# Design review: a minibinder against a YbaB/EbfC family protein

The target was a nucleoid-associated protein of the YbaB/EbfC family from Katanobacteria.

Target sequence: MFEQMKQLNDLRKQGQKLKSEMERISVEVSEGDVRIKIRGDQEIEEITVDGEKRDDLKKALNKAIKESQKEVSKKLSGMLMDMKVPGL

Starting binder sequence: SEKEEALESAIKYFAAMNPEFGFDLIEKAVKKLNGSGLSEEEKVEKLKKMFPISDEQAKKLLKIIQ

Computed backbone of the complex, before any changes:
């Protein structure tokens, strides 16, 4: 029991270390009067329009991205569970 | 099959881009494989096709997750 929890925690820490590497990558793009700063894990850090921060747009778009990722995860999980494996 | 390979590739890309969702998918895949008649080597091969993990990581997951 304790050994299994330790091994799972170690694996989670390795995954979080990789996620931290992606979070450190930042890209800034401009299209017209819109400027967007986005991380390697696709989290939007900042949106400005005409030089003004738009936290409302940042929050809405990050929510939409997260919901899209969640829906893809659900679909892939279902397809994985439907996949045929010998012996089942 | 062609559908299985496409699914495995889609899971691999999604898990690499989204680590927190990828761990949930790994757990489901391991539980399914541990309920199968596949050998340990075959289970490891299948996991590596769907997730960016090493042989050693796959073997540990197969032991820990029942």
């Amino acid at each position: 029991m304790f050994e299994q929890m330790k091994q799972l925690n170690d694996l989670r820490k390795q995954g979080q270390k990789l996620k931290s590497e992606m979070e450190r990558i930042s890209v800034e793009v401009s299209e017209g009067d819109v400027r967007i700063k986005i991380r390697g894990d696709q989290e939007i850090e900042e949106i400005t329009v005409d030089g003004e921060k738009r936290d409302d747009l940042k929050k809405a778009l990050n929510k939409a991205i997260k919901e899209s990722q969640k829906e893809v995860s659900k679909k892939l999980s279902g397809m994985l569970m439907d996949m045929k494996v010998p012996g089942l | 099959s062609e559908k299985e390979e496409a699914l495995e590739s889609a899971i691999k890309y999604f898990a690499a881009m989204n680590p927190e969702f990828g761990f949930d998918l790994i757990e489901k895949a391991v539980k399914k494989l541990n309920g199968s008649g596949l050998s340990e080597e075959e289970k490891v091969e299948k996991l590596k096709k769907m997730f960016p993990i090493s042989d050693e990581q796959a073997k540990k997951l197969l032991k820990i997750i029942q």

All structures and effects on binding described here came from a prediction model, so they are plausible estimates rather than measurements.

## 1. Phe23→Trp, Leu25→Met, Lys32→Arg

With Phe23→Trp, Leu25→Met and Lys32→Arg in helix 2, this variant underperformed the starting design in silico, which therefore remained the template. Originally, binder Lys32 hydrogen-bonded to the backbone of target Met81 and Met83, Leu25 rested on target Leu76 and Ser77, and Phe23 grazed target Arg12. The variant could not be placed reliably on the target, so its new contacts were unknown.

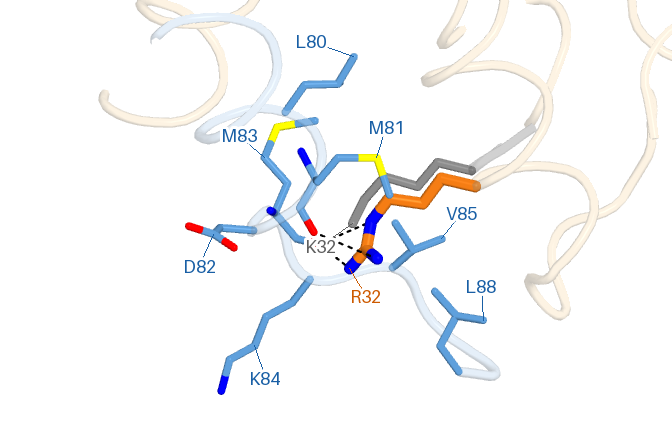
Binder Lys32→Arg, with the old side chain in gray, the new one in orange and target residues, including Met81, Met83 and Leu88, in blue. In every panel, a dashed line is a polar contact in that particular model; some don't hold up in repeat predictions, and the text doesn't count them.

## 2. Glu4→Asp, Ala10→Gly, Ser36→Asn

Glu4→Asp, Ala10→Gly and Ser36→Asn were together expected to reduce affinity. In the template, Glu4 touched target Met83, Ala10 skimmed target Leu76, and loop residue Ser36 met target Val85 and Leu88. Glycine may have destabilized helix 1, but the variant's position was too uncertain to assign a cause.

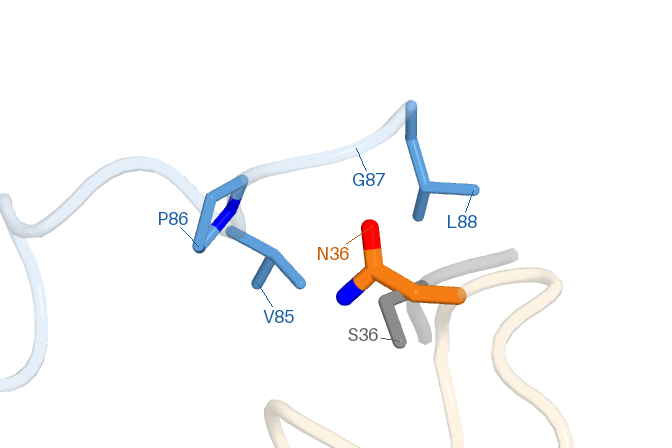
Binder Ser36→Asn beside target Val85, Pro86, Gly87 and Leu88.

## 3. Ala10→Asp, Glu20→Ser, Lys32→Phe

The variant carrying Ala10→Asp, Glu20→Ser and Lys32→Phe was far less likely to bind, by the model. No dependable arrangement of the complex emerged. On chemical grounds, serine could not keep binder Glu20's salt bridge to target Lys66, phenylalanine could not reproduce lysine's side-chain hydrogen bonds, and aspartate probably sat poorly near the target's nonpolar Leu76.

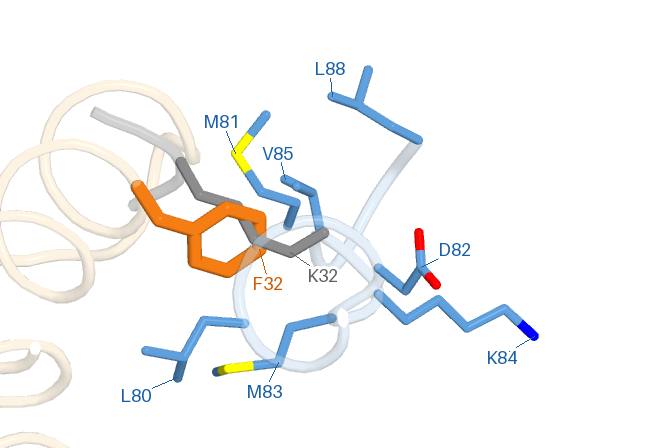
Binder Lys32→Phe with target Leu80 through Val85 and Leu88.

## 4. Glu20→Asp, Gly37→Ala, Ile64→Val

The modelled interface improved with Glu20→Asp, Gly37→Ala and Ile64→Val, and this variant became the template. Binder Asp20 formed a salt bridge with target Lys19, whereas glutamate had paired with Lys66. In the binder's loop, Ala37 kept the backbone hydrogen bond to target Pro86 and added packing against that residue. In helix 4, Val64 retained target Leu8 and exchanged Gln7 for Gln4. Any of these changes could have supplied the gain.

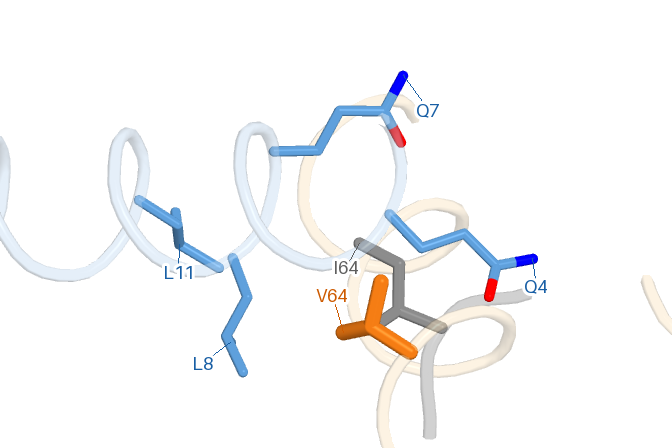
Binder Ile64→Val near target Gln4, Gln7, Leu8 and Leu11.

## 5. Leu7→Phe, Phe21→Val, Lys46→Pro

Leu7→Phe, Phe21→Val and Lys46→Pro gave a variant inferior to the new template by the score. Binder Phe7 extended beyond target Met79 to Leu76, Leu80 and Met83. However, binder Val21 only brushed target Ser73, where phenylalanine had also covered Lys66, Gln69 and Lys70, and binder Asn18 lost its hydrogen bond to target Gln69. Pro46 gave up contact with target Met83 and may have strained the binder's helix 3.

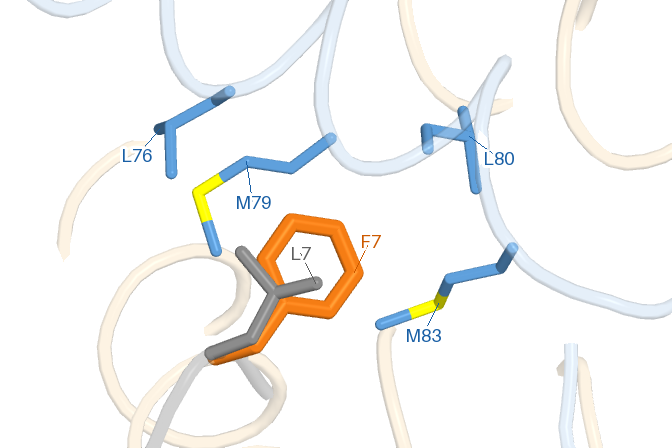
Binder Leu7→Phe among target Leu76, Met79, Leu80 and Met83.

## 6. Leu7→Met, Phe14→Ile, Ser36→Asn

Combining Leu7→Met, Phe14→Ile and Ser36→Asn was expected to reduce affinity. Binder Met7 gained target Leu80, but Ile14 lost target Ser73 and Asn36 lost target Val85. Binder Asn18 also parted from target Gln69. New contacts from binder Tyr13 and Met17 to target Gln42 apparently did not compensate.

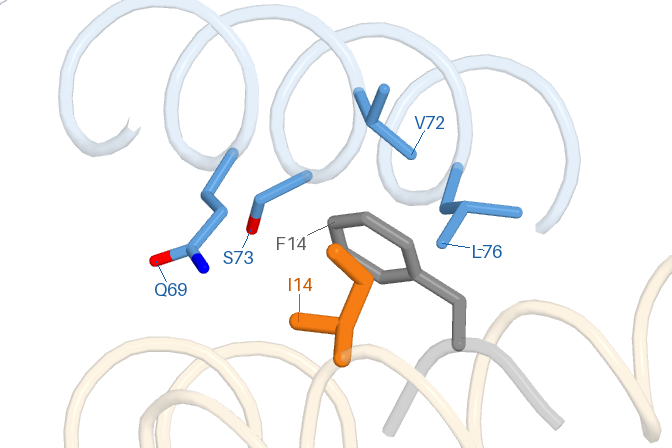
Binder Phe14→Ile facing target Gln69, Val72, Ser73 and Leu76.

## 7. Phe21→Leu, Glu40→Phe, Ile65→Leu

The variant with Phe21→Leu, Glu40→Phe and Ile65→Leu outperformed the template in silico and took its place. Binder Leu21 kept only target Gln69 among the ring's former partners, and position 40 had no consistent partner before or after. Binder Leu65 newly reached target Leu8, while Phe23 settled against target Leu11 and Asp24 formed a salt bridge with target Arg12. Closer engagement of the target's N-terminal helix plausibly outweighed the packing lost at position 21.

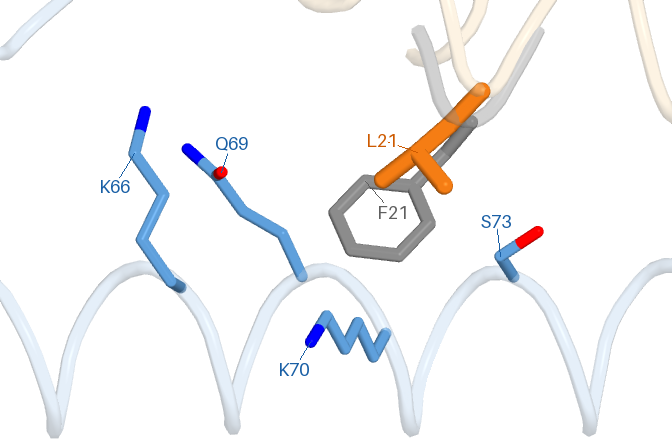
Binder Phe21→Leu alongside target Lys66, Gln69, Lys70 and Ser73.

## 8. Lys3→Glu, Glu4→Thr, Ser9→Ala

Lys3→Glu, Glu4→Thr and Ser9→Ala left predicted affinity about the same and were not carried forward. Binder Thr4 lay against target Met83 as glutamate had, and positions 3 and 9 still made no lasting contact. This end of helix 1 seemed tolerant of changes in charge.

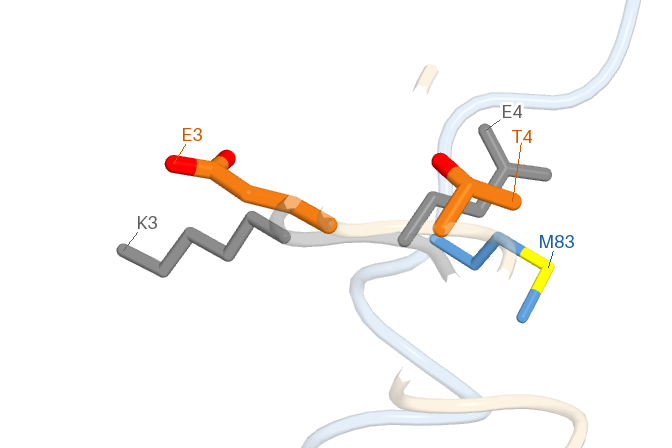
Binder Glu4→Thr and Lys3→Glu with target Met83.

## 9. Glu2→Asn, Tyr13→Ser, Ile26→Gln, Val30→Ala

Glu2→Asn, Tyr13→Ser, Ile26→Gln and Val30→Ala produced a variant far superior by the score, and it became the template. None of these positions consistently touched the target before or after, so their own contacts did not explain the gain. Elsewhere, binder Asp20 acquired a salt bridge and a backbone hydrogen bond with target Arg12, and target Met83 gained binder Leu7 while losing Lys46. The replacements may have adjusted how the binder's helices sat together.

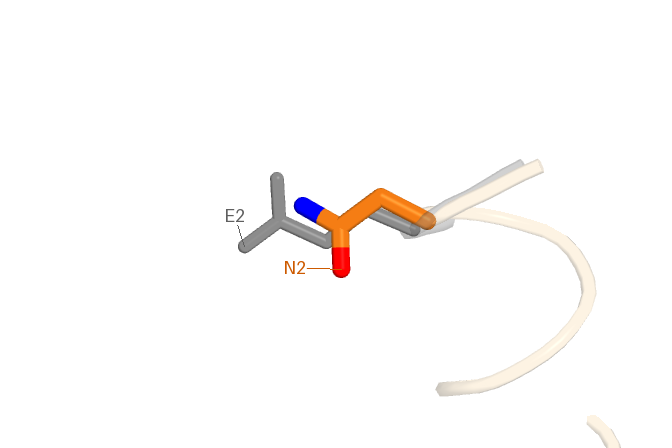
Binder Glu2→Asn, with no target residue near enough to be drawn.

## 10. Asn18→Gly, Glu27→Asp, Ala29→Ile, Val64→Ile

With Asn18→Gly, Glu27→Asp, Ala29→Ile and Val64→Ile, the modelled interface deteriorated. Glycine removed the binder loop's hydrogen bond to target Gln69. Target Arg12 gained a salt bridge with binder Asp27 but lost its bonds with Asp20. Binder Ile29 stayed on target Leu80, and Ile64 reached target Leu11. The lost polar contacts may have mattered more than the added bulk.

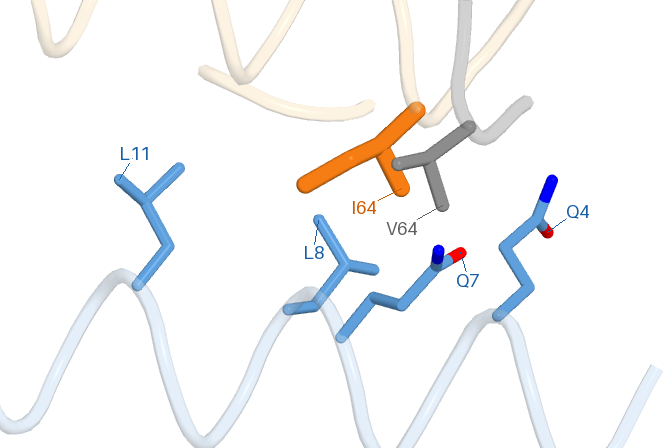
Binder Val64→Ile beside target Gln4, Gln7, Leu8 and Leu11.

## 11. Leu7→Ile, Asp20→Glu, Lys32→Gln

By the model, Leu7→Ile, Asp20→Glu and Lys32→Gln made binding less likely. Binder Ile7 preserved the contacts with target Met79 and Met83. The longer Glu20 lay along target Gln16 and Lys19 without aspartate's bonds to Arg12 and Gln16. Binder Gln32 hydrogen-bonded only to the backbone of target Met81, where lysine had also engaged Leu80 and Met83. A neutral amide was probably a poorer match for those clustered carbonyls than lysine's ammonium group.

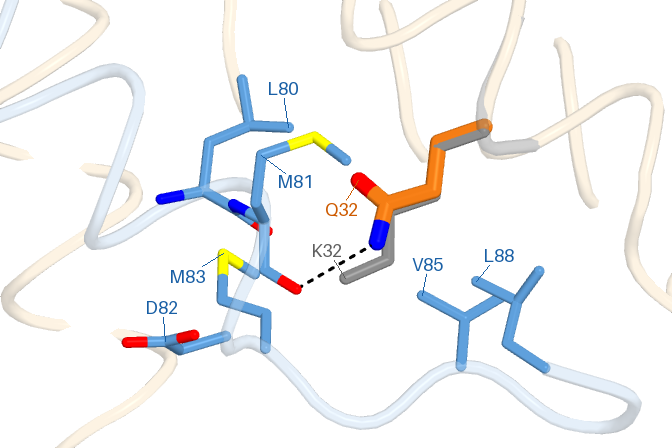
Binder Lys32→Gln with target Leu80 through Met83, Val85 and Leu88.

## 12. Leu7→Ala, Phe14→Asn, Phe23→Tyr, Phe40→Glu

Leu7→Ala, Phe14→Asn, Phe23→Tyr and Phe40→Glu were expected to reduce affinity sharply. Binder Phe14 had spanned target Gln69, Val72, Ser73 and Leu76, whereas the small, polar asparagine reached only Leu76. Binder Tyr23 left target Leu8, Leu11 and Arg12 and hydrogen-bonded to the backbone of Gly15. Ala7 kept its target partners, and position 40 still had none. Lost aromatic packing was a likely cause, though no replacement was tested alone.

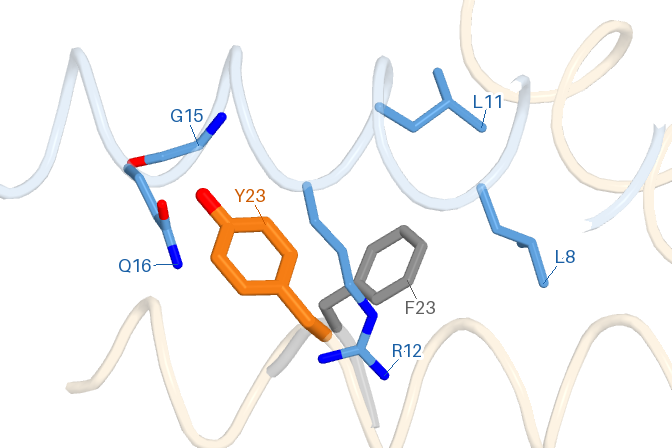
Binder Phe23→Tyr near target Leu8, Leu11, Arg12, Gly15 and Gln16.

## 13. Glu4→Asn, Phe14→Met, Phe23→Val

A variant bearing Glu4→Asn, Phe14→Met and Phe23→Val underperformed by a wide margin in silico. Binder Asn4 still met target Met83, but Met14 lost target Ser73 and Val23 scarcely reached the target. Binder Asp20 and Asp24 both lost their salt bridges to target Arg12, which paired with binder Glu27 instead. Hydrophobic character alone seemed insufficient when both rings were replaced.

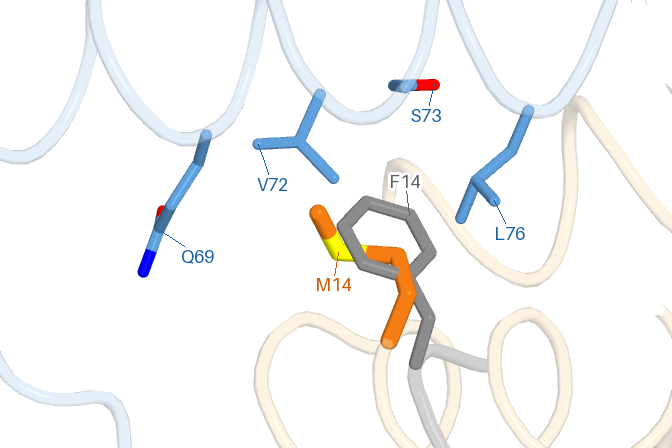
Binder Phe14→Met opposite target Gln69, Val72, Ser73 and Leu76.

## 14. Leu7→Met, Phe23→Gln, Lys46→Leu

Leu7→Met, Phe23→Gln and Lys46→Leu yielded a variant about level by the score, so the template was kept. Binder Met7 held target Met79 and Met83, and position 46 remained peripheral. Gln23 stayed against target Arg12 but lost Leu8 and Leu11, and binder Asp20 lost its backbone hydrogen bond to target Arg12. Neither that bond nor the Phe23 ring therefore appeared indispensable, which pointed toward binder Phe14 as the costlier loss in variants 12 and 13.

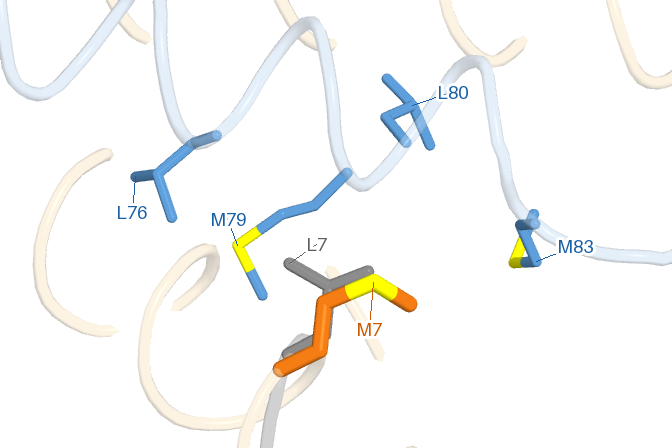
Binder Leu7→Met among target Leu76, Met79, Leu80 and Met83.

## 15. Leu21→Tyr, Lys32→Asn, Ser36→Met

The modelled interface deteriorated after Leu21→Tyr, Lys32→Asn and Ser36→Met. Binder Tyr21 added contact with target Lys70, but the short Asn32 kept only the hydrogen bond to target Leu80's backbone. In the binder's loop, Met36 lost target Leu88, and Ala37 and Leu38 both released target Pro86. This suggested a looser hold on the target's C-terminal tail.

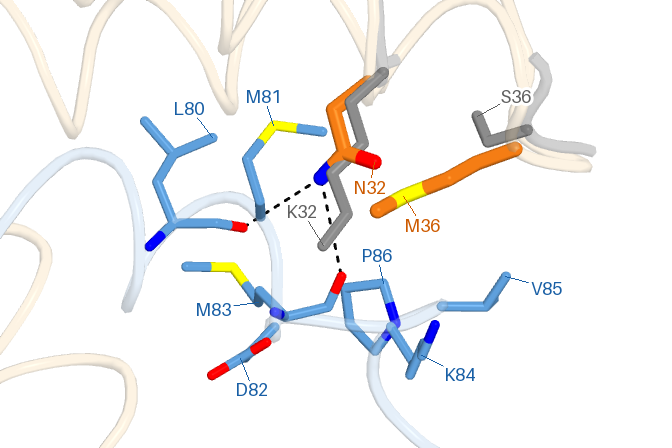
Binder Lys32→Asn and Ser36→Met along target Leu80 through Pro86.

## 16. Phe14→Glu, Phe23→Ile, Gln57→Ser

Phe14→Glu, Phe23→Ile and Gln57→Ser made the variant much less likely to bind, by the model. Binder Glu14 set a carboxylate against target Val72 and Leu76, probably at a high cost in lost hydration. Nearby, binder Ile11 lost target Leu76, and Asn18 lost its hydrogen bond to target Gln69. Ile23 shifted onto target Gly15, while position 57 stayed marginal.

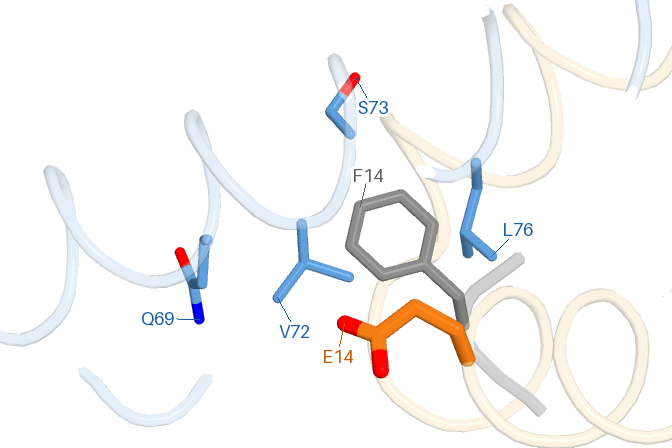
Binder Phe14→Glu facing target Gln69, Val72, Ser73 and Leu76.

## 17. Ile11→Val, Phe23→Glu, Leu61→His, Val64→Ile

The combination of Ile11→Val, Phe23→Glu, Leu61→His and Val64→Ile was inferior by the score. Binder Val11 and His61 kept their predecessors' partners, and Ile64 added target Leu11. Glu23 touched only target Arg12, without forming a salt bridge, and binder Glu4 and Leu7 lost target Met83. Thinner packing from helix 1 and a polar histidine against target Leu11 may both have contributed.

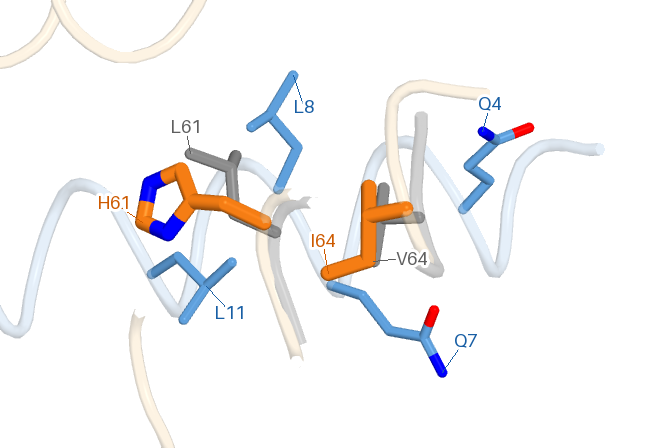
Binder Val64→Ile and Leu61→His with target Gln4, Gln7, Leu8 and Leu11.

## 18. Leu7→Ile, Lys32→Trp, Leu61→Val

In silico, the variant with Leu7→Ile, Lys32→Trp and Leu61→Val underperformed the template. Binder positions 7 and 61 retained their partners. Trp32 spread across target Leu80, Met81, Met83 and Val85 but made none of lysine's hydrogen bonds. Binder Ser36 also lost target Leu88, and Ala37 no longer pressed against target Pro86. Broader nonpolar contact apparently could not make up for these losses.

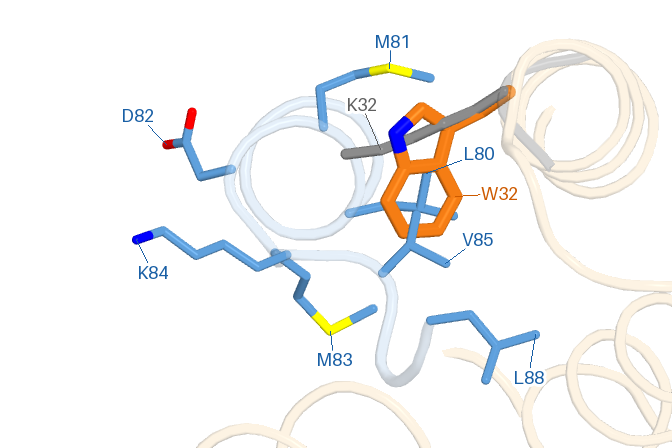
Binder Lys32→Trp beside target Leu80 through Val85 and Leu88.

## 19. Lys32→Trp, Ala37→Phe, Lys60→Val

Lys32→Trp, Ala37→Phe and Lys60→Val were expected to reduce affinity greatly. Binder Trp32 again traded hydrogen bonds for packing. Phe37 touched target Gly87 and lost the backbone hydrogen bond to Pro86, while Val60 met target Gln7 instead of Leu11. Disturbing both anchors on the target's tail could explain the steeper decline than in variant 18, although binder Asn18 also lost its bond to target Gln69.

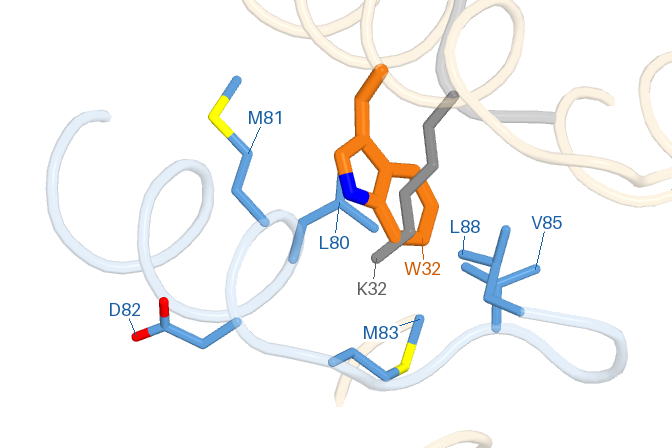
Binder Lys32→Trp with target Leu80 through Met83, Val85 and Leu88.

## The resulting design and the target's preferences

Variant 9 was the best design overall, far superior to the start by the score, and its interface was predicted with confidence. It accumulated the replacements of variants 4, 7 and 9.

Final binder sequence: SNKEEALESAIKSFAAMNPDLGFDLQEKAAKKLNGSALSFEEKVEKLKKMFPISDEQAKKLLKVLQ

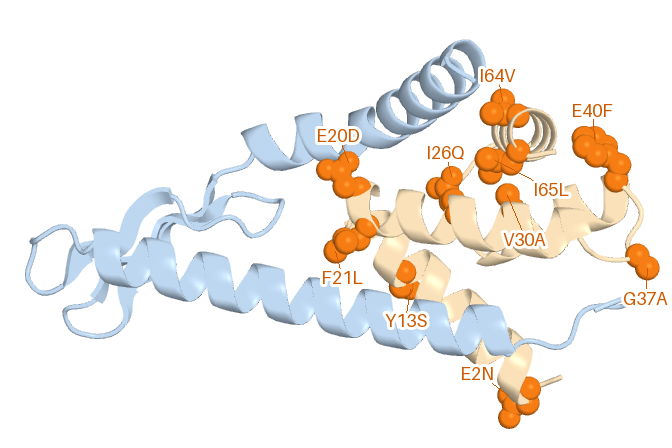
The whole final complex, with the target in pale blue, the binder in pale orange and side chains that differ from the start as orange spheres.

Because replacements always came in groups, preferences at single positions remained inferences. The predictions most consistently favored binder Phe14, a broad ring over target Gln69, Val72, Ser73 and Leu76, and binder Lys32, a long, charged donor to the backbone of target Leu80, Met81 and Met83. Every variant that replaced either fared worse.

Around these anchors, the favored binder covered target Leu76, Met79, Leu80 and Met83 with aliphatic residues at positions 7, 11, 25 and 29. Its Asn18 and Leu21 met target Gln69, and its small loop residues Ser36 and Ala37, together with Leu38, held the target's tail. On the target's N-terminal helix, the predictions favored binder Asp20 and Asp24 beside target Arg12, and the nonpolar binder residues Leu61, Val64 and Leu65 around target Leu8 and Leu11. Binder Phe23 shared that patch, though glutamine was tolerated there in one combination. Positions outside the interface also mattered, since the largest predicted gain came from changing binder residues 2, 13, 26 and 30 together.

The predictions argued against smaller or polar side chains at binder position 14, aromatic or amide side chains at 32, and bulk at 36 and 37. More tentatively, they disfavored lengthening binder Asp20, removing the Asn18 side chain, and introducing glycine or proline within the binder's helices.